Scientist: The target is a GyrI-like small molecule binding domain-containing protein from Paenibacillaceae: MEFNFSIVERDEMFLLGIKQVISEDDEEQLYKFFDGIVQDGRYLKLFSSQKENMGEWNIYTSNSQIDGSGNYLFMVATELNHHIDLSKLDGMNLDFMHVLSAKWLTIRVSSHDEMKAVHKRTILDKCIEDLGYRLDFHYNKPIMEFQPIACTQNPPYLDFWMPVQKV

The starting binder is a nanobody: QVQLVESGGGLVQPGGSLRLSCAASGFDLKRSSMNWYRQVPGQGLEWVTSINYGGDPFYADSVKGRFTVSRDNPKSTVSLQMNSLKPEDTGVYYCMALGYYGPAYKHWGQGTQVTVSS

Here is the predicted structure of the unmutated complex.
């Protein structure tokens, strides 16, 4: 399986969204998290703030408060910039994250076979190593996924962003 | 290829009924929570109803008692029965599958128009 990848340098990002601590050994937690925020209206309210179609960021990072616990921090987020109407978010208890300026390996997937393959993380790790990079993963340099909001983008795709540095 | 296709929209008078269908091709709905959203003219996107993979339905307050969501996993379809329709129900109705490829992945259909007008 050959992926469409790029190496991209990107300036810092500021994210506004909803964080959840997830246990690595309980995959159902993230499914339940998403069902909950869909059903209680928080998912749609968060993304209604986008004046222009900017899509959804999903963030996977370390939880510095739970060292060696087998947990990670997940965040569903919008990028905070001048395209956000903050008045749409009144009354929400939202979390903030600063993503540092970094070098990224990006991979776009848009087919059934690619989607299935990418969830086997070992394929992505090998891609990084074969290109002469190593993962530069930190709390403020997370693994990120980007997806367009389908009612505004067609066809849908998924971008993976992995922080890297040259070996 | 993986697709969600909505059907059953149309023009109906206030008080009438419509039944929407969302058909999946290229994937099995068993693992997915299925959601209906609507794009209301002048108001943006609104969550309408969900049905989880266990068959438990959930409804927005504005549609409770009038709408019924159901799923038929062997046929890979989700249906939305809409009764006692009001002009405020007018919009483009989208189905969205959550969780098939992974917990964060969302797959959207292309939409079907519902118009409630006398």

Where does it sit?

Colleague: Its CDR3 loop reaches between target helices carrying F34 and H112, toward strand residues E56, F74 and Q147. CDR1 and CDR2 meet target D35 and Q39, while the framework covers target L44 and C151. Numbering is sequential along each chain, with no antibody scheme. All structures and binding changes here are computed predictions, not measurements.

Scientist: Binder G99 in CDR3 only grazes target Y31. Would G99->I hold the target more firmly?

Colleague: Yes, more firmly in the prediction, so it becomes the current lead. I99 has no stable contact, but binder Y53 and Y100 now rest against target Y31, while binder R31 loses its salt bridges. Replacing flexible glycine may help by reshaping the loop.

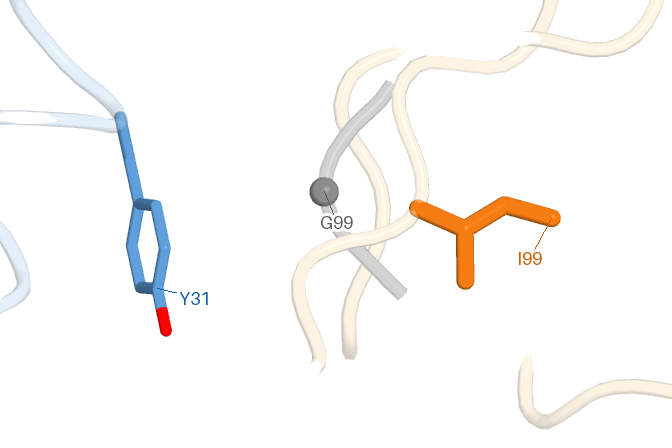
G99->I near target Y31, with the old residue gray, the new one orange and the target blue. Each close-up shows one of several predicted models, with close polar atoms joined by dashes; a bond that most other predictions lack is treated as absent in the text.

Scientist: I can only afford improvements. Binder Y101 hydrogen-bonds to target H112 and lies against target K116. Does Y101->R qualify?

Colleague: It doesn't; predicted binding falls sharply. The binder can't be placed reliably, so there are no contacts to interpret. A positive charge near target K116 may be unwelcome.

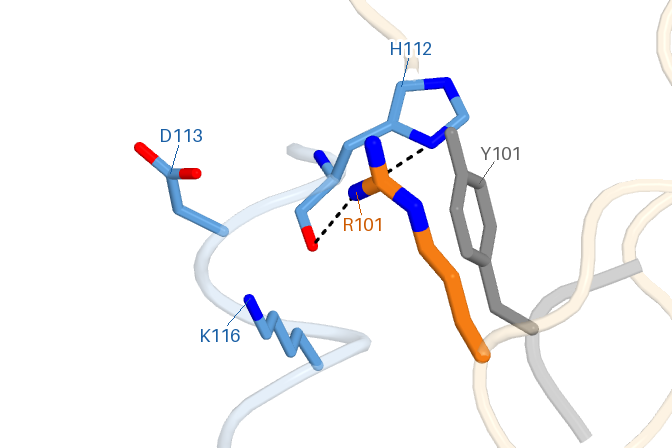
Y101->R with target H112, D113 and K116.

Scientist: Binder S33 in CDR1 hydrogen-bonds to target D35. Would S33->T compromise the hold?

Colleague: Yes, it is predicted to weaken. T33 keeps the bond and adds packing against target D35, so the contacts don't explain the loss.

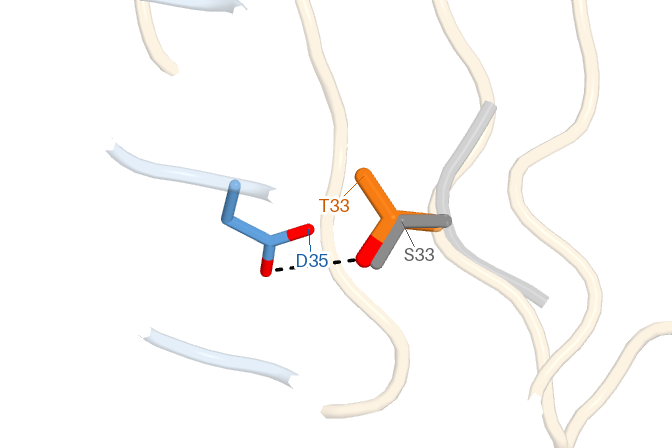
S33->T beside target D35.

Scientist: In CDR2, binder S50 contacts target Q39 and binder N52 skims target D35, the partner of binder S33. Would S33->Q, S50->W and N52->G together grip more firmly?

Colleague: No, the modelled grip is far weaker, with no trustworthy placement. The larger side chains may crowd the target helix, but no single edit can be blamed.

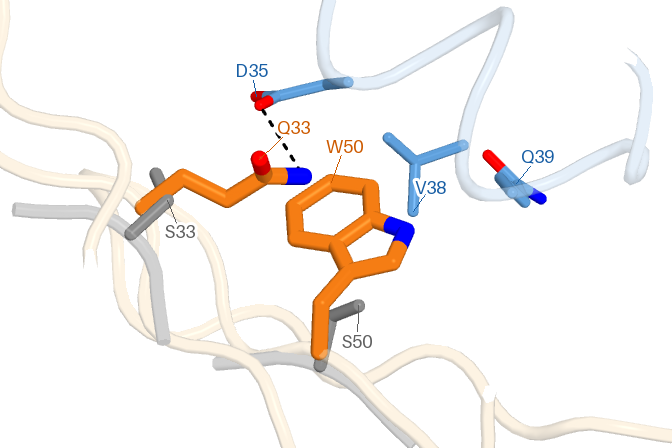
S50->W and S33->Q with target D35, V38 and Q39.

Scientist: Binder Y105 in CDR3 leans on target M115. Does Y105->K count as an improvement?

Colleague: It doesn't; computed binding goes down. K105 forms a salt bridge with target E145, but the M115 contact goes, as does binder Y101's hydrogen bond to target H112. The ion pair may not repay the cost of stripping water from its charges.

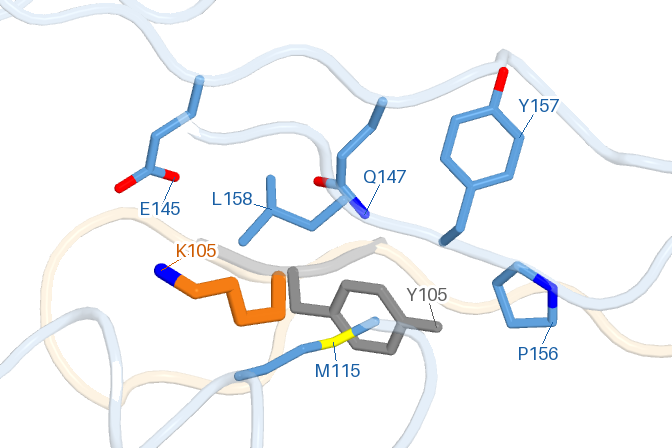
Y105->K with target M115, E145, Q147 and L158.

Scientist: Binder A104 sits against target F34. Would A104->P loosen the hold?

Colleague: Unlikely; it is expected to tighten, and this becomes the current lead. P104 keeps that contact and gains a backbone hydrogen bond to target Q147. Proline restricts the backbone, perhaps favoring the bound shape.

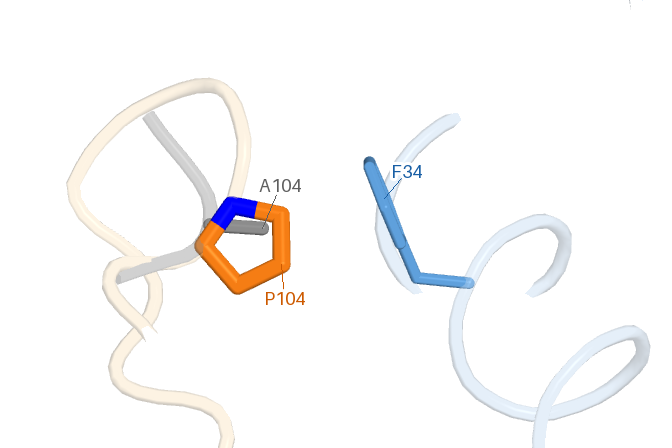
A104->P beside target F34.

Scientist: Back to binder S33 and its hydrogen bond to target D35. Would S33->D give a firmer hold?

Colleague: No, a much weaker one is predicted. D33 puts a negative charge close to target D35, and binder Y100 loses its own hydrogen bond to that residue. Repulsion is the likely cause.

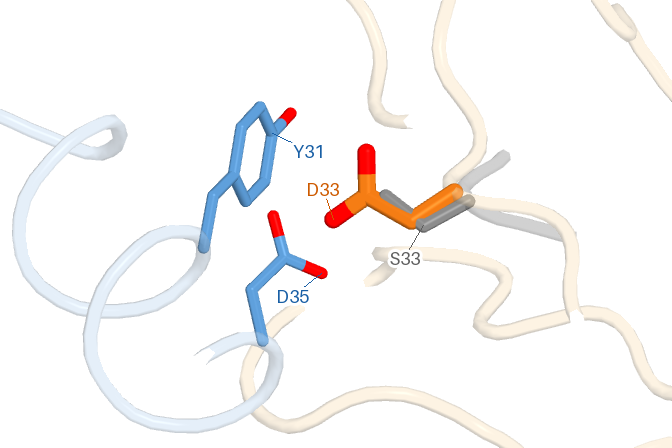
S33->D with target Y31 and D35.

Scientist: Binder Y100 hydrogen-bonds to target Y31's backbone and D35, and binder Y101 to target H112. Binder D28 and G102 make only glancing contacts. Are D28->S, Y100->V, Y101->I and G102->H worth paying for?

Colleague: They aren't; predicted binding drops steeply. Binder H102 gains hydrogen bonds to target Y72 and H119, but binder V100 and I101 offer only packing, and S28 has no lasting contact. Losing Y100's bonds may matter, though the edits aren't separated.

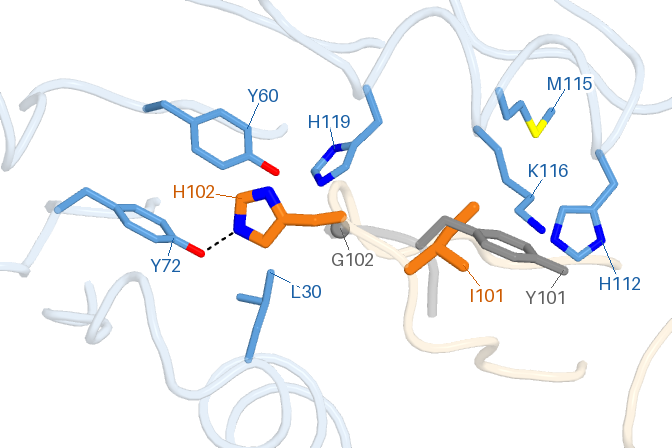
Y101->I and G102->H with target Y72, H112, M115 and H119.

Scientist: Binder F58 in CDR2 lies against target Q39. Would F58->M compromise binding?

Colleague: Unlikely; the computed hold stays about the same, and the current lead keeps F58. Methionine makes the same contact, suggesting a ring isn't essential.

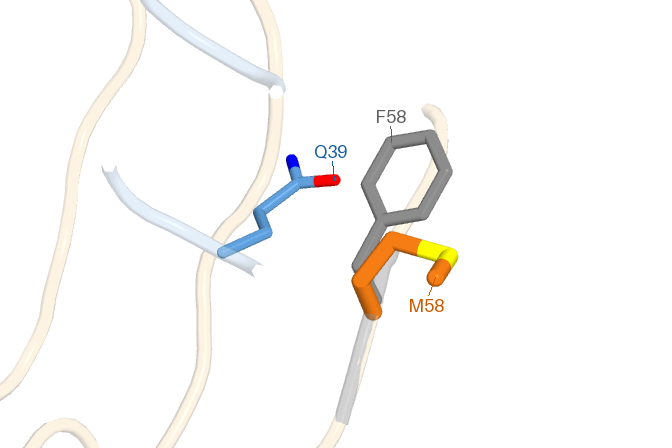
F58->M beside target Q39.

Scientist: Binder Y105 now touches target M115 and P156. Would Y105->R hold on more firmly?

Colleague: No, less firmly in the prediction. R105 pairs with target E145 and contacts target L158, but binder P104 loses its backbone bond to target Q147. As with lysine, reaching that charge seems to disturb the loop.

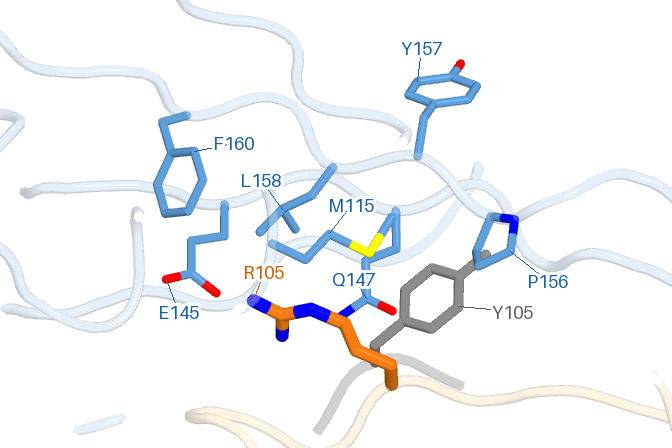
Y105->R with target M115, E145, P156 and L158.

Scientist: Binder P103 nestles among target L30, F34, Y60, F74 and their neighbors. Binder N52 brushes target D35, and binder Y105 still meets target M115 and P156. Do N52->T, P103->G and Y105->S make the cut?

Colleague: They do; predicted binding rises, and all three enter the current lead. Binder G103 makes a backbone hydrogen bond to target Y60, while binder T52 and S105 touch only lightly. Binder P104 now reaches target F74, and binder H107 reaches target M115. Smaller residues may let the loop settle differently, but the credit belongs to the group.

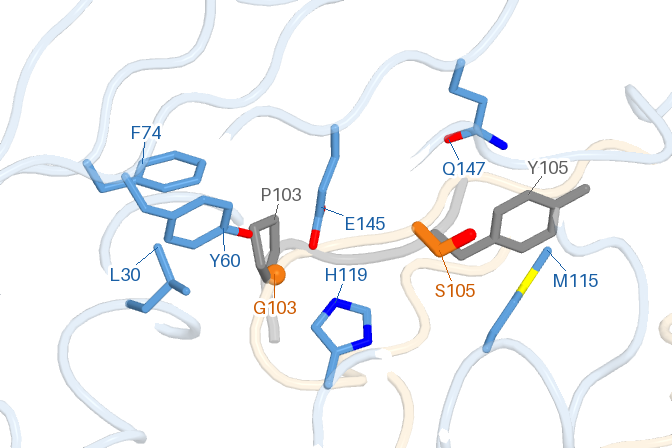
P103->G and Y105->S with target Y60, F74, M115 and Q147.

Scientist: Binder F58 still rests on target Q39. Would F58->Y put the hold at risk?

Colleague: Unlikely; it is modelled as about level, so F58 stays. Tyrosine keeps the contact, and its hydroxyl appears to add nothing.

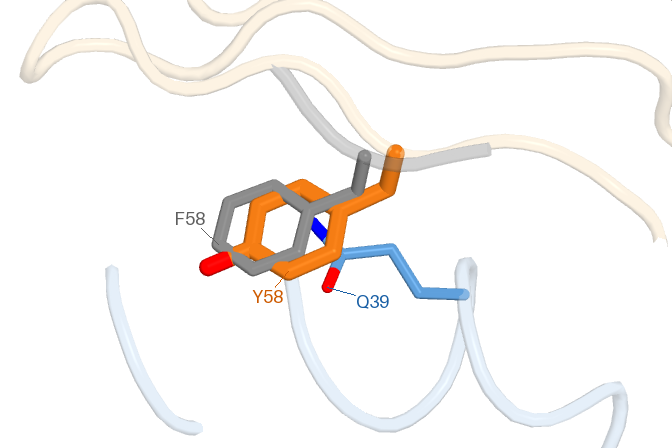
F58->Y beside target Q39.

Scientist: Binder D28 has no stable partner, binder N35 grazes target V38, and binder F58 covers target Q39. Would D28->S, N35->H and F58->V bind more firmly?

Colleague: No, weaker binding is predicted. Binder H35 presses against target V38, V58 keeps its contact, and S28 remains free. These contacts leave the decline unexplained.

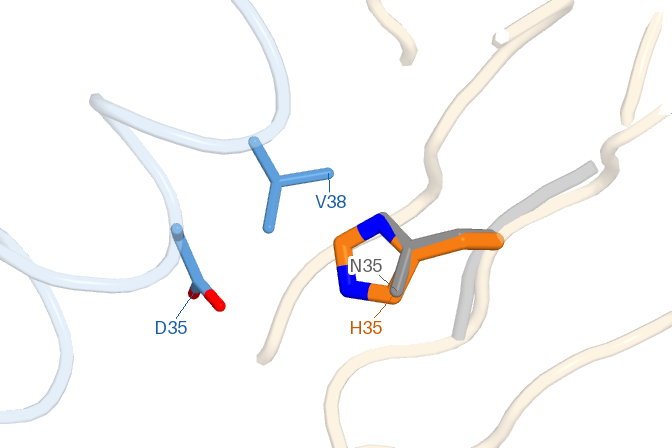
N35->H with target D35 and V38.

Scientist: Binder P104 fits against target F34 and F74. Does P104->Y earn a place in the budget?

Colleague: It doesn't; computed binding falls. Y104 keeps only the F34 contact. Binder Y101 shifts from target H112 to E145, and binder Y100 loses its bond to target D35. The bulky ring probably displaces the loop.

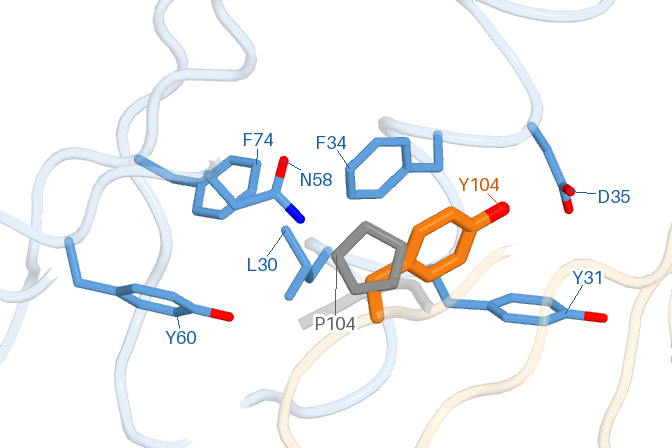
P104->Y with target F34, D35 and F74.

Scientist: Binder K106 forms a salt bridge with target E56 and hydrogen-bonds to target N58 and Q147. Binder S105 skims target M115 and Q147, and binder P104 touches both phenylalanines. Would P104->F, S105->V and K106->R compromise the hold?

Colleague: Yes, severely, according to the prediction. Binder R106 keeps the salt bridge, and binder F104 and V105 find hydrophobic partners, but binder Y100 loses its bonds to target Y31 and D35. Bulk at 104 may again contribute, though it isn't isolated here.

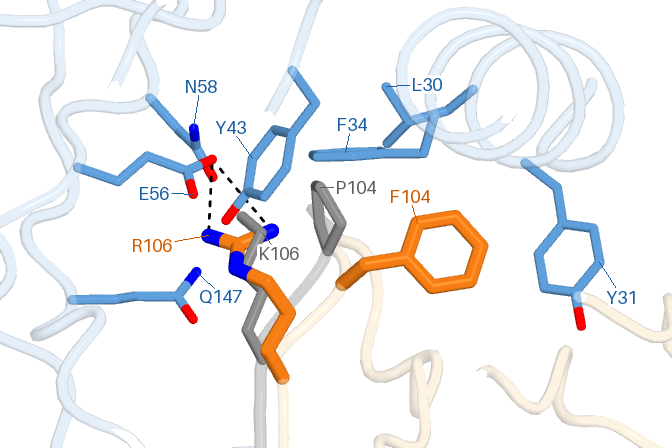
K106->R and P104->F with target Y31, F34, Y43, E56 and Q147.

Scientist: Binder Y101 contacts target H112, M115, K116 and H119, and binder L98 meets target F34. Binder S105 touches lightly, and binder R31 has no regular partner. Would R31->D, L98->V, Y101->G and S105->D hold more firmly?

Colleague: Yes, a firmer hold is predicted, making this the current lead. Binder D105 hydrogen-bonds to target H112 and Q147 and rests on target M115. Binder V98 keeps the F34 contact, binder I99 reaches target H112, and binder G101 and D31 touch little or nothing. D105 may take over Y101's role, though no edit can be credited alone.

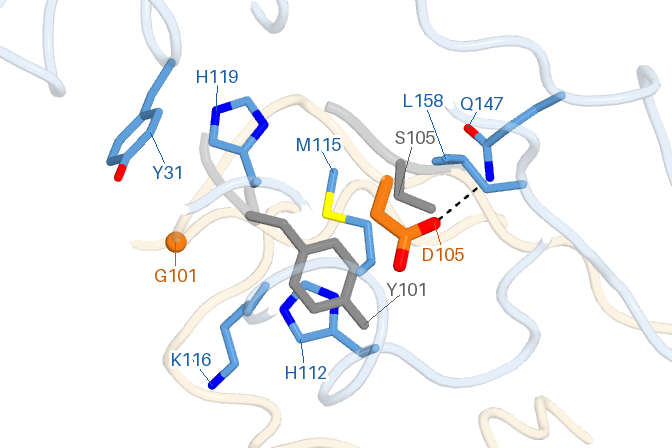
Y101->G and S105->D with target H112, M115, K116 and Q147.

Scientist: Binder P104 remains against target F34 and F74. Does P104->R qualify as a gain?

Colleague: It doesn't; predicted binding plunges. R104 keeps both contacts, hydrogen-bonds to target N58 and Y60, and pairs with target E145. However, binder Y100 leaves target F34, and binder D105 loses its bond to target Q147. Accommodating a long, charged side chain probably costs more than the new bonds return.

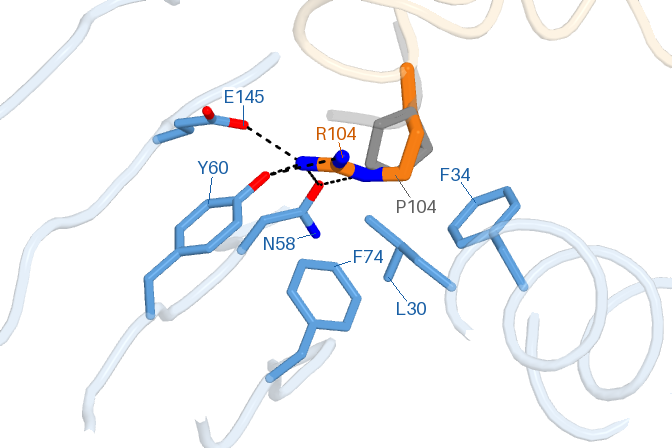
P104->R with target F34, N58, Y60, F74 and E145.

Scientist: Which design comes out best overall?

Colleague: The one carrying R31->D, N52->T, L98->V, G99->I, Y101->G, P103->G, A104->P and Y105->D. Its interface is confidently modelled, and its predicted binding is far better than at the start: QVQLVESGGGLVQPGGSLRLSCAASGFDLKDSSMNWYRQVPGQGLEWVTSITYGGDPFYADSVKGRFTVSRDNPKSTVSLQMNSLKPEDTGVYYCMAVIYGGGPDKHWGQGTQVTVSS

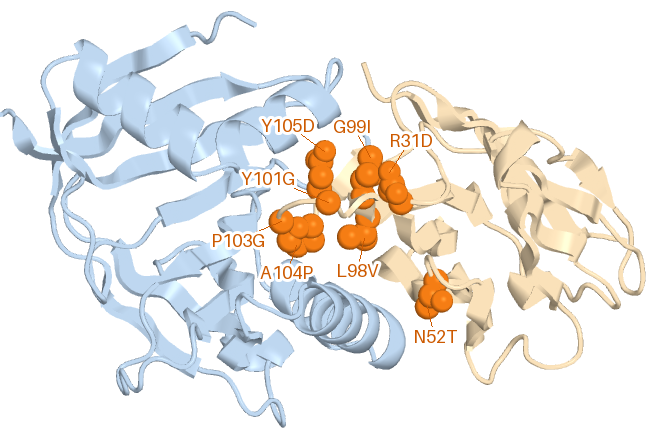
The whole complex, with the target pale blue, the binder pale orange and side chains that differ from the start as orange spheres.

Scientist: So what does this target want from a binder?

Colleague: The predictions favor a CDR3 that surrounds target F34 with binder V98, Y100, a compact P104 and K106. Polar contacts anchor it: binder Y100 to target Y31 and D35, binder D105 to target H112 and Q147, and binder K106 to target E56, N58 and Q147. Isoleucine suits binder position 99, while the glycines at 101 and 103, like V98 and D105, are supported only in combination.

Elsewhere, they favor a small serine at binder 33 facing target D35, and accept phenylalanine, tyrosine or methionine at binder 58 against target Q39. Framework residues Y37, L45, Y94 and W108 cover the target patch of L44, A150 and C151.

They disfavor a negative charge at binder 33, arginine at 101, positive residues at 105 and bulky ones at 104. Above all, avoid trading the loop's existing contacts for a salt bridge to target E145: every edit that makes one lowers predicted binding.